Mutating a nanobody against a Mobiluncus mulieris protein

The target was the dinitrogenase iron-molybdenum cofactor biosynthesis domain-containing protein of Mobiluncus mulieris: MIIQVFAVPAVASWFDGFMRGWLKSAPHDILTMQTIAVPGSVAVPGVPVLPPRHLKLDSGAEQVVVFTPEITGEPGVGDLTSLVVSKVWRHGIQPVVALAMDTPLSRRQLAESGLSGVYLLAEQPNRSLEDWGKILGQTWHHD

The starting binder was a nanobody of 113 residues: QVQLQESGGGLVQPGGSLRLSCAASGTPFIYTTRGWYRQAPGKERELVASIFSGDIANYAESVEGRFTISRDNVKNTLYLQMNSLKPEDTAMYYCRDFFYGSWGQGTQVTVSS

Co-folded model of the target and the binder:
């Protein structure tokens, strides 16, 4: 299975631990990341970035994951989750899950967002990125 | 953008070894996934191995234990060490960069007595 991660640059560092954890649950899966410079993002040394218009859904990806500090619900390019959901709606059918620090949105608003799952780091402050990767790999991997 | 150029393919006997190389142009970013695919005649292109950074690698079941993917970040070059080659490994081998979605032109590996 190919897992495509889209990340805000500030949280690109989540990928290493997340991937190690995912591979414990699904050792033959492939994880890849595109880092998207949404408005207000700050460049991180050594992290490549694409502008929002160049975000590209991999045709081989069967699962999409979004890394963002916050799910704001802002439409268009203002929220990476909104941008990614819109791309999947137009060009794919993959389930989209988000890993975020927090969100001001209610559970109902999240249920209406087009995200197949939402995982908030702030709700589990003692859980590592590796543990999150292991859990999501167990939950979302399929053969 | 990144441009990818494979080399090191050829004809080898069963049980032999080859080392494939993929030179990448541009700034060497290590925060990317790159990998090797292969396509045998009449088959779909399949993933063989991938590596994130310099040390987190993953392999297809069919090559695990025989093939080793590695990366030289100074040379911006991806490698595939192929040992214990079998006739079933005969294919065109492609290098891929997952950040840009770029492909190389491929290098042929033929395992035949």
């Amino acid at each position: 299975m190919i897992i495509q991660v889209f990340a805000v640059p500030a949280v690109a560092s989540w990928f290493d631990g997340f991937m190690r954890g995912w591979l414990k649950s699904a050792p033959h899966d492939i994880l890849t990341m595109q880092t998207i410079a949404v408005p207000g993002s700050v460049a991180v040394p050594g992290v490549p970035v694409l502008p929002p218009r160049h975000l590209k859904l991999d045709s081989g990806a069967e699962q999409v994951v979004v890394f963002t500090p916050e799910i704001t619900g802002e439409p268009g390019v203002g929220d990476l989750t909104s941008l990614v959901v819109s791309k999947v709606w137009r060009h794919g059918i993959q389930p989209v899950v988000a890993l975020a620090m927090d969100t001001p949105l209610s559970r109902r608003q999240l249920a209406e967002s087009g995200l197949s799952g939402v995982y908030l780091l702030a709700e589990q402050p003692n859980r590592s990125l590796e543990d999150w990767g292991k859990i999501l790999g167990q939950t979302w991997h399929h053969d | 953008q990144v441009q990818l150029q494979e080399s090191g393919g050829g004809l080898v006997q069963p049980g032999g070894s080859l080392r494939l190389s993929c030179a990448a142009s541009g700034t060497p970013f290590i925060y990317t996934t790159r990998g090797w695919y292969r396509q045998a005649p009449g088959k779909e292109r399949e993933l063989v191995a991938s590596i994130f950074s310099g040390d987190i690698a993953n392999y297809a079941e069919s090559v695990e234990g025989r093939f080793t993917i590695s990366r030289d970040n100074v040379k911006n070059t991806l490698y595939l060490q192929m040992n214990s080659l079998k006739p079933e490994d005969t294919a065109m081998y492609y290098c891929r960069d997952f950040f840009y979605g770029s492909w190389g032109q491929g290098t042929q590996v033929t395992v035949s007595s």

Residues are numbered sequentially along each chain, not by an antibody scheme. All structures and outcomes here were predicted rather than measured, and real binding may differ.

The site spanned a target helix bearing F15, D16 and M19, a strand running from I30 to T35, and nearby loops, including G46 to L50. The binder's CDR1 loop touched helix, strand and loop alike. CDR2 lay against the helix and the start of the strand, while CDR3 met the strand and target P48 to L50, with binder R96 forming a salt bridge to target D58. Each candidate was compared with the parent sequence, meaning the best design up to that point.

The first candidate carried N58K in CDR2. Binder N58 had hydrogen-bonded to the backbone of target H28 and D29 and rested against H28 and I30. The N58K variant was predicted to lose much of its affinity. It could not be placed reliably on the target. Lysine probably could not reproduce the short amide's hydrogen bonds, and in this parent sequence nothing seemed to compensate.

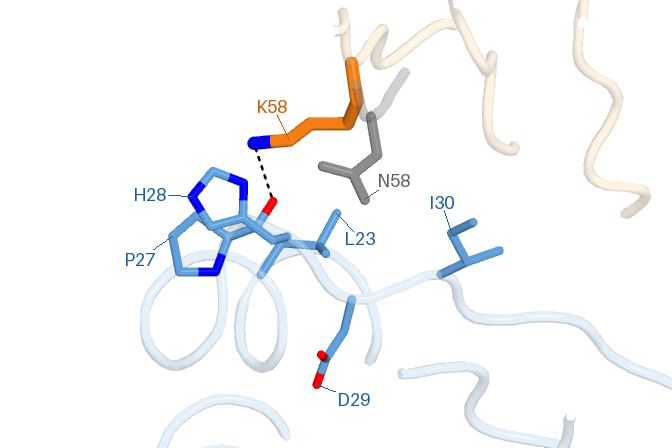
N58K is shown with the old side chain in gray, the new one in orange, and target L23, P27, H28, D29 and I30 in blue. These views use one predicted model apiece and draw its polar contacts as dashes; the description keeps to bonds found in a majority of the models.

Y100F removed the hydroxyl from a CDR3 tyrosine that leaned on target L50. With this mutation applied, predicted binding went down. No dependable arrangement of the complex emerged, but because the ring was retained, the hydroxyl may have mattered in a way the L50 contact did not reveal.

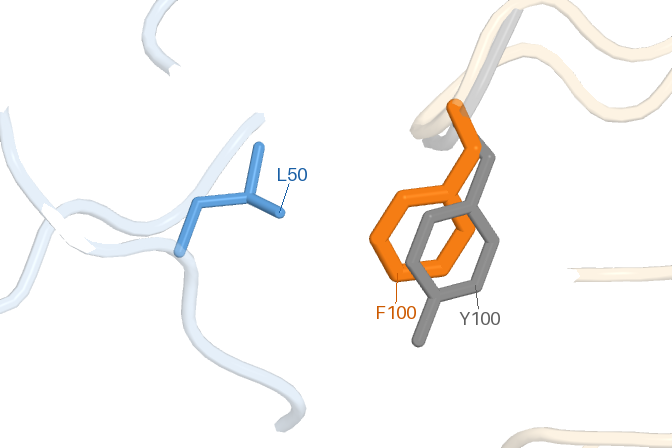
Y100F is overlaid on the parent's pose beside target L50.

F99V changed the neighboring binder residue, whose backbone hydrogen-bonded to target Q34 and which nestled against Q34, P48, V49 and L50. In the model, this variant seemed to bind far less strongly than the parent sequence. Its position was uncertain. A small, branched valine probably could not span the target's strand and loop as the ring had.

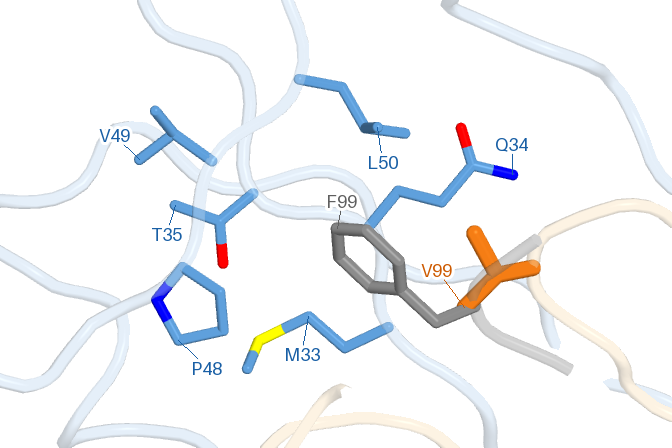
F99V is shown with target Q34, P48, V49 and L50.

F52V replaced a CDR2 ring that lay on F15 and M19 of the target helix. Once the binder took on this mutation, its predicted engagement was impaired. The new contacts could not be established, although valine may simply have been too short to reach this hydrophobic surface.

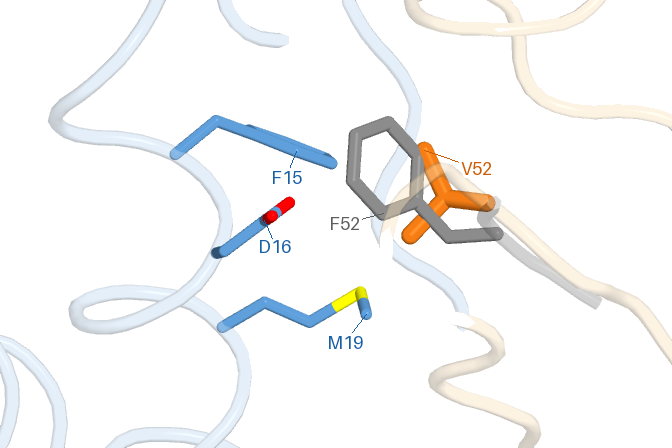
F52V is shown beside target F15, D16 and M19.

F98Y added a hydroxyl to the CDR3 ring covering target I30 and T32. It yielded a binder expected to grip more firmly, and this became the parent sequence. The tyrosine kept both contacts, while a salt bridge between binder D55 and target R20 disappeared. These contacts did not explain the gain.

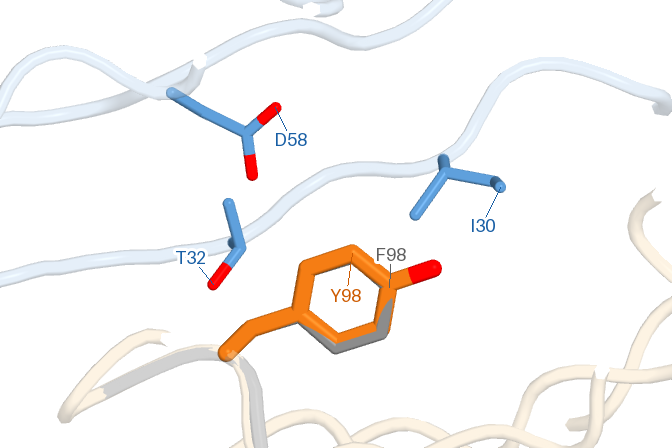
F98Y is shown with target I30, T32 and D58.

Y31K altered a CDR1 tyrosine that touched target A12, S13, F15 and D16 on the helix, M33 on the strand and V47 in the loop. The variant suffered a large loss of predicted affinity and had no well-defined placement. A flexible, charged lysine was probably a poor substitute for a broad ring in this largely nonpolar junction.

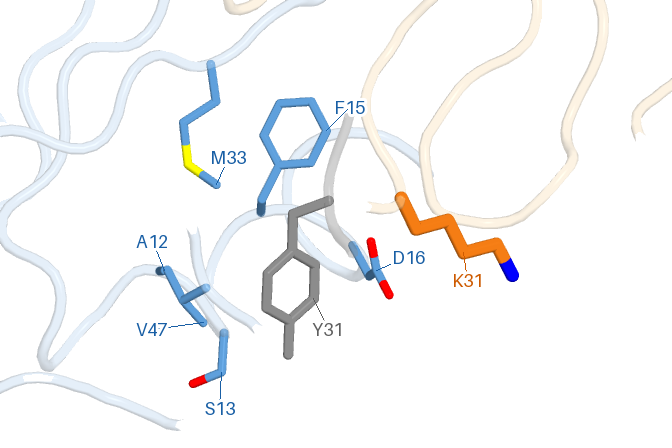
Y31K is overlaid on the parent's pose among target A12, S13, F15, D16, M33 and V47.

Y31T put a small, neutral residue at the same junction of helix, strand and loop. Computed binding fell steeply, again without a trustworthy structure. Since threonine has a hydroxyl and no charge, the two candidates together suggested that the bulk of the ring was what mattered.

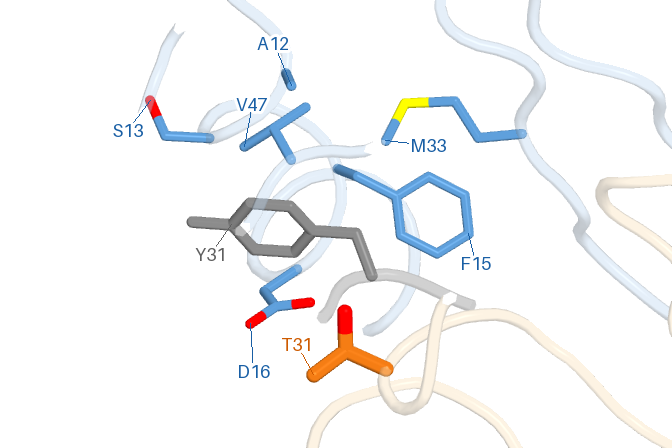
Y31T is overlaid on the parent's pose among target A12, S13, F15, D16, M33 and V47.

F99R returned to the binder phenylalanine lying between target Q34 and P48 to L50. This variant appeared, by prediction, to bind much less strongly than the parent sequence. Its contacts remained unresolved. Arginine has the length that valine lacked, but its charge probably suited the target's proline, valine and leucine poorly.

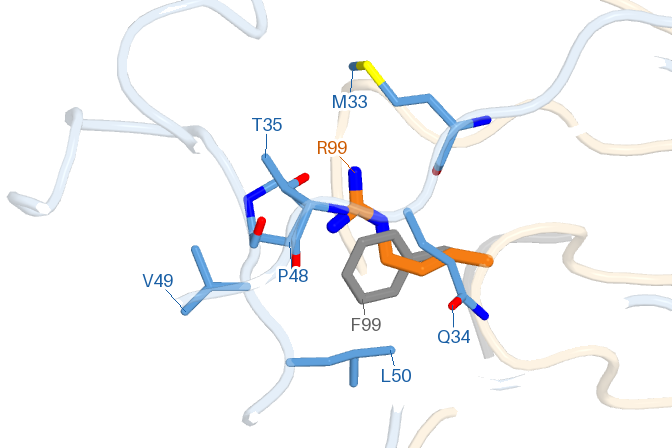
F99R is overlaid on the parent's pose near target Q34, P48, V49 and L50.

I30L changed a CDR1 residue that touched target V47 and shared a backbone-to-backbone hydrogen bond with target G46. With leucine there, modelled engagement was enhanced, and the mutation was carried forward. Binder L30 kept both interactions and also packed against G46. Moving the side-chain branch one carbon outward may have let it sit more snugly against the loop.

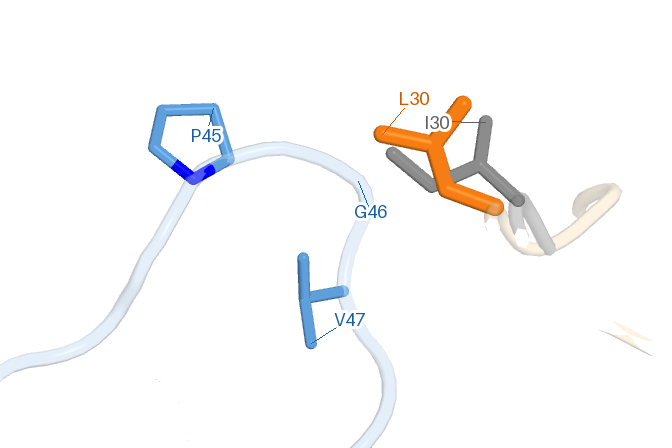
I30L is shown against target P45, G46 and V47.

The next candidate combined S53R/I56L/Y98W. Binder S53 had hydrogen-bonded to target D16, binder I56 had touched target M19 and R20, and binder Y98 had covered target I30 and T32. The combination yielded a binder predicted to grip far less firmly than the parent sequence.

Binder R53 formed a salt bridge with target D16, and binder L56 added D16 to its earlier partners, but W98 kept only target T32. Elsewhere CDR2 gained contacts with target F15 and I30, while binder L30 lost its packing against target G46 and binder Y31 lost target F15 and D16. The larger side chains may have unseated CDR1, though no single mutation could be blamed. A new salt bridge was evidently no guarantee of improvement.

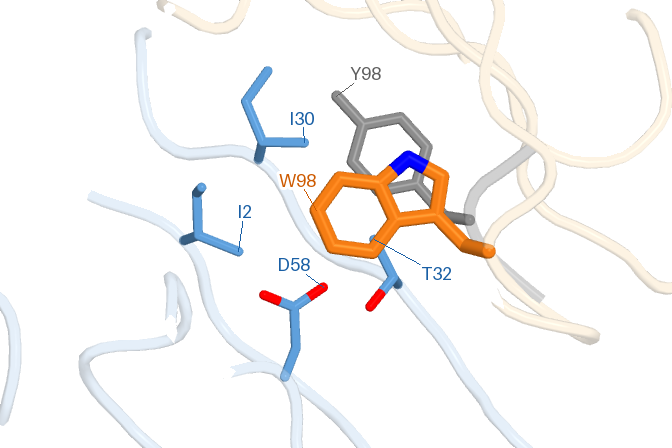
Y98W is shown with target I2, I30, T32 and D58.

F29S/T33Y changed CDR1 in two places. Binder F29 had rested on target P48, and binder T33 had touched target T32 while hydrogen-bonding to the backbone of target L31. The variant lost a great deal of computed affinity, and no convincing complex was found. Serine may have uncovered the proline, or tyrosine may have crowded the strand, but the two effects could not be separated.

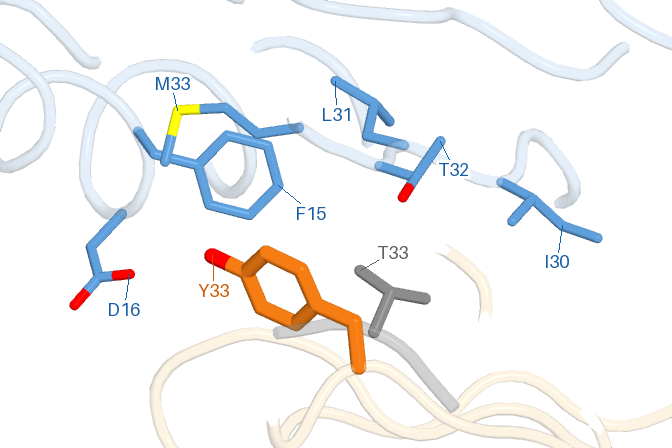
T33Y is overlaid on the parent's pose near target I30, L31, T32 and M33.

N58E replaced the binder asparagine that, in this parent sequence, hydrogen-bonded to the backbone of target P27 and D29. When it was applied, expected binding dropped sharply. The binder's placement was unclear. Glutamate cannot donate side-chain hydrogen bonds to backbone carbonyls, and target D29 may also have repelled it.

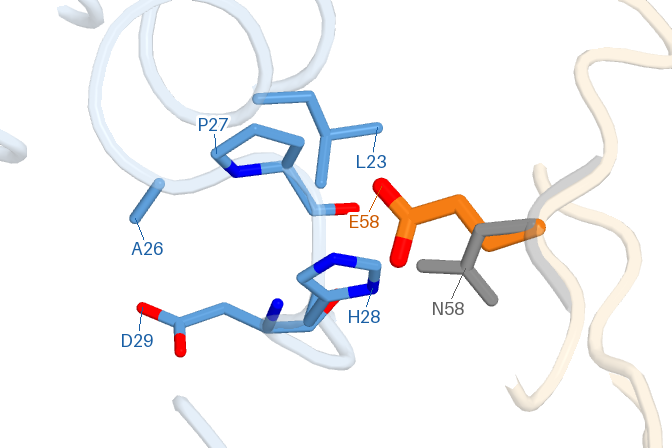
N58E is overlaid on the parent's pose beside target L23, P27, H28 and D29.

F99L/Y100N exchanged two CDR3 rings, the first lying against target Q34 and P48 to L50, the second against L50. In the prediction, this variant seemed to bind far more weakly than the parent sequence. No reliable contacts could be read from it. Lost aromatic packing would fit the earlier single mutations at these positions, although each one's share here was unknown.

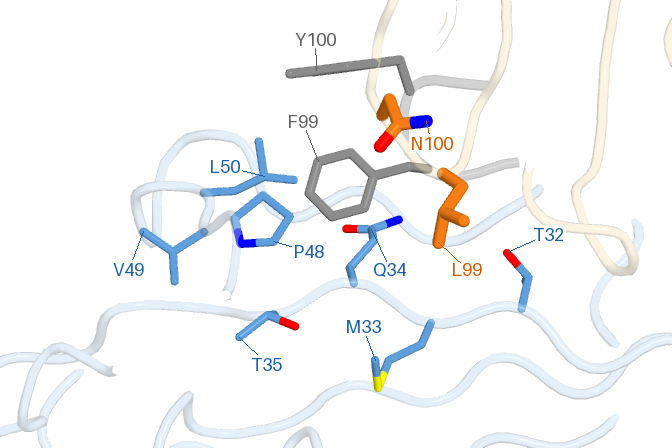
F99L/Y100N is shown with target Q34, T35, P48, V49 and L50.

S53D changed the CDR2 serine that hydrogen-bonded to target D16. When the binder took on aspartate, its modelled engagement was severely impaired. The model settled on no clear pose. The likely cause was that a hydrogen-bond donor had become a negative charge facing another negative charge.

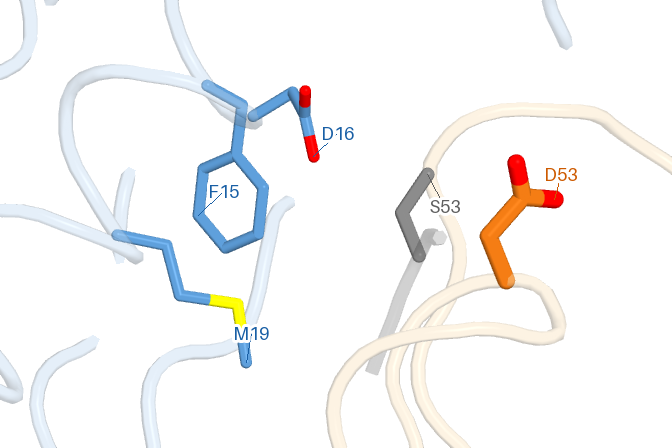
S53D is shown beside target F15, D16 and M19.

F29Y/N58K/G101I altered all three CDRs. Binder F29 had lain on target P48, binder N58 had bonded to the backbone of target P27 and D29, and binder G101 had made no consistent contact. Together the mutations yielded a binder predicted to grip more firmly, and all three entered the parent sequence.

Binder Y29 stayed on target P48, K58 lay against target L23, and I101 reached target K56 and D58. Binder F99 also gained target T35, while binder I56 lost target M19. N58K alone had been strongly unfavorable in the starting sequence, so its effect apparently depended on context. The added packing from I101 may have offset a cost at position 58, but no candidate isolated it.

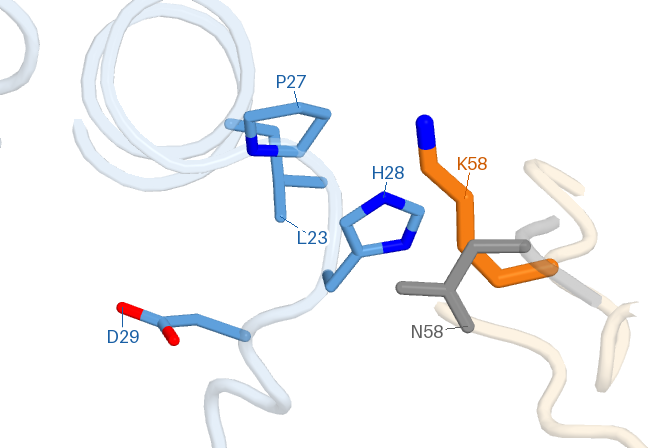
N58K is shown with target L23, P27, H28 and D29.

F52L/Y98F changed a CDR2 ring that by then touched target M19, L23, I30 and L31, and reverted the CDR3 tyrosine lying on target I30 and T32. The variant gained predicted affinity, and both mutations were kept. Binder L52 touched target M19 and I30, and F98 touched only target T32. Binder I56 picked up target L23, while binder Y31 lost target S13. Leucine reaches farther than valine and may have preserved enough hydrophobic packing while letting CDR2 resettle. Still, the contacts did not clearly explain the gain, and neither mutation could be credited alone.

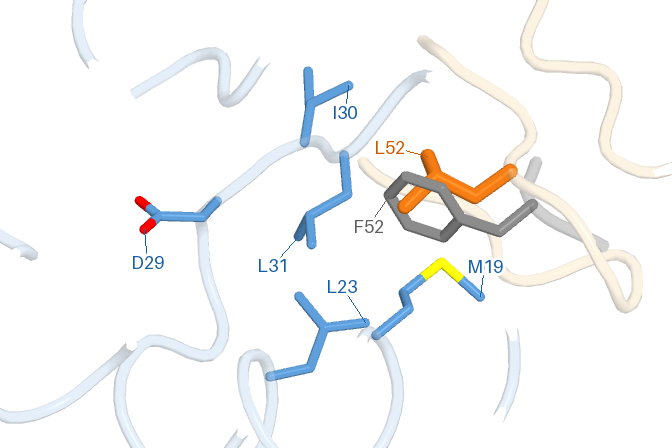
F52L is shown among target M19, L23, D29, I30 and L31.

That candidate was the best overall and was predicted to bind far better than the starting nanobody. It differed from the start by F29Y/I30L/F52L/N58K/G101I, position 98 having returned to phenylalanine.

Its sequence was: QVQLQESGGGLVQPGGSLRLSCAASGTPYLYTTRGWYRQAPGKERELVASILSGDIAKYAESVEGRFTISRDNVKNTLYLQMNSLKPEDTAMYYCRDFFYISWGQGTQVTVSS

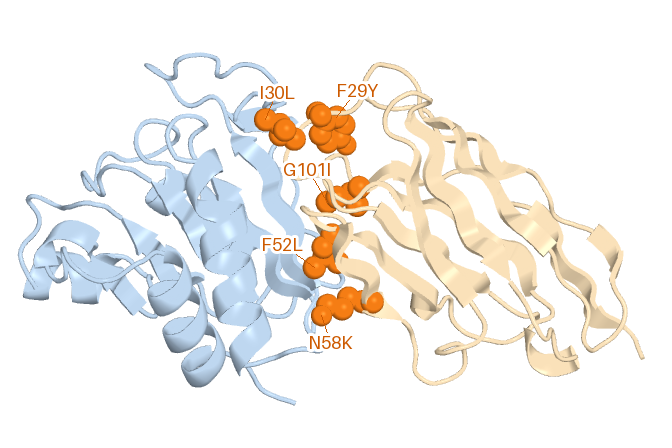
The final complex is shown with the target in pale blue, the binder in pale orange, and the side chains of F29Y/I30L/F52L/N58K/G101I as orange spheres.

Against this target, the predictions favored a binder anchored by aromatic rings: Y31 where the target's helix, strand and loop met, F99 between target Q34 and P48 to L50, and Y100, with its hydroxyl, on target L50. Around these they favored leucine at binder position 30 and, within combinations, leucine at 52 and isoleucine at 101. Either phenylalanine or tyrosine served at binder positions 29 and 98. The best design also kept polar links from binder T33 to the target L31 backbone, from S53 to target D16 and from R96 to target D58, although R96 was never varied. Its K58 lay on target L23 and hydrogen-bonded to the P27 backbone, but lysine there was favored only in the company of F29Y/G101I.

The predictions argued against small or charged replacements at binder positions 31 and 99, valine at 52, and acidic residues at 53 and 58, near target D16 and D29. They also disfavored the combinations that brought bulkier residues to binder position 33, or to 53 and 98. Overall, they favored keeping the central rings and backbone hydrogen bonds intact while adjusting the hydrophobic packing around them.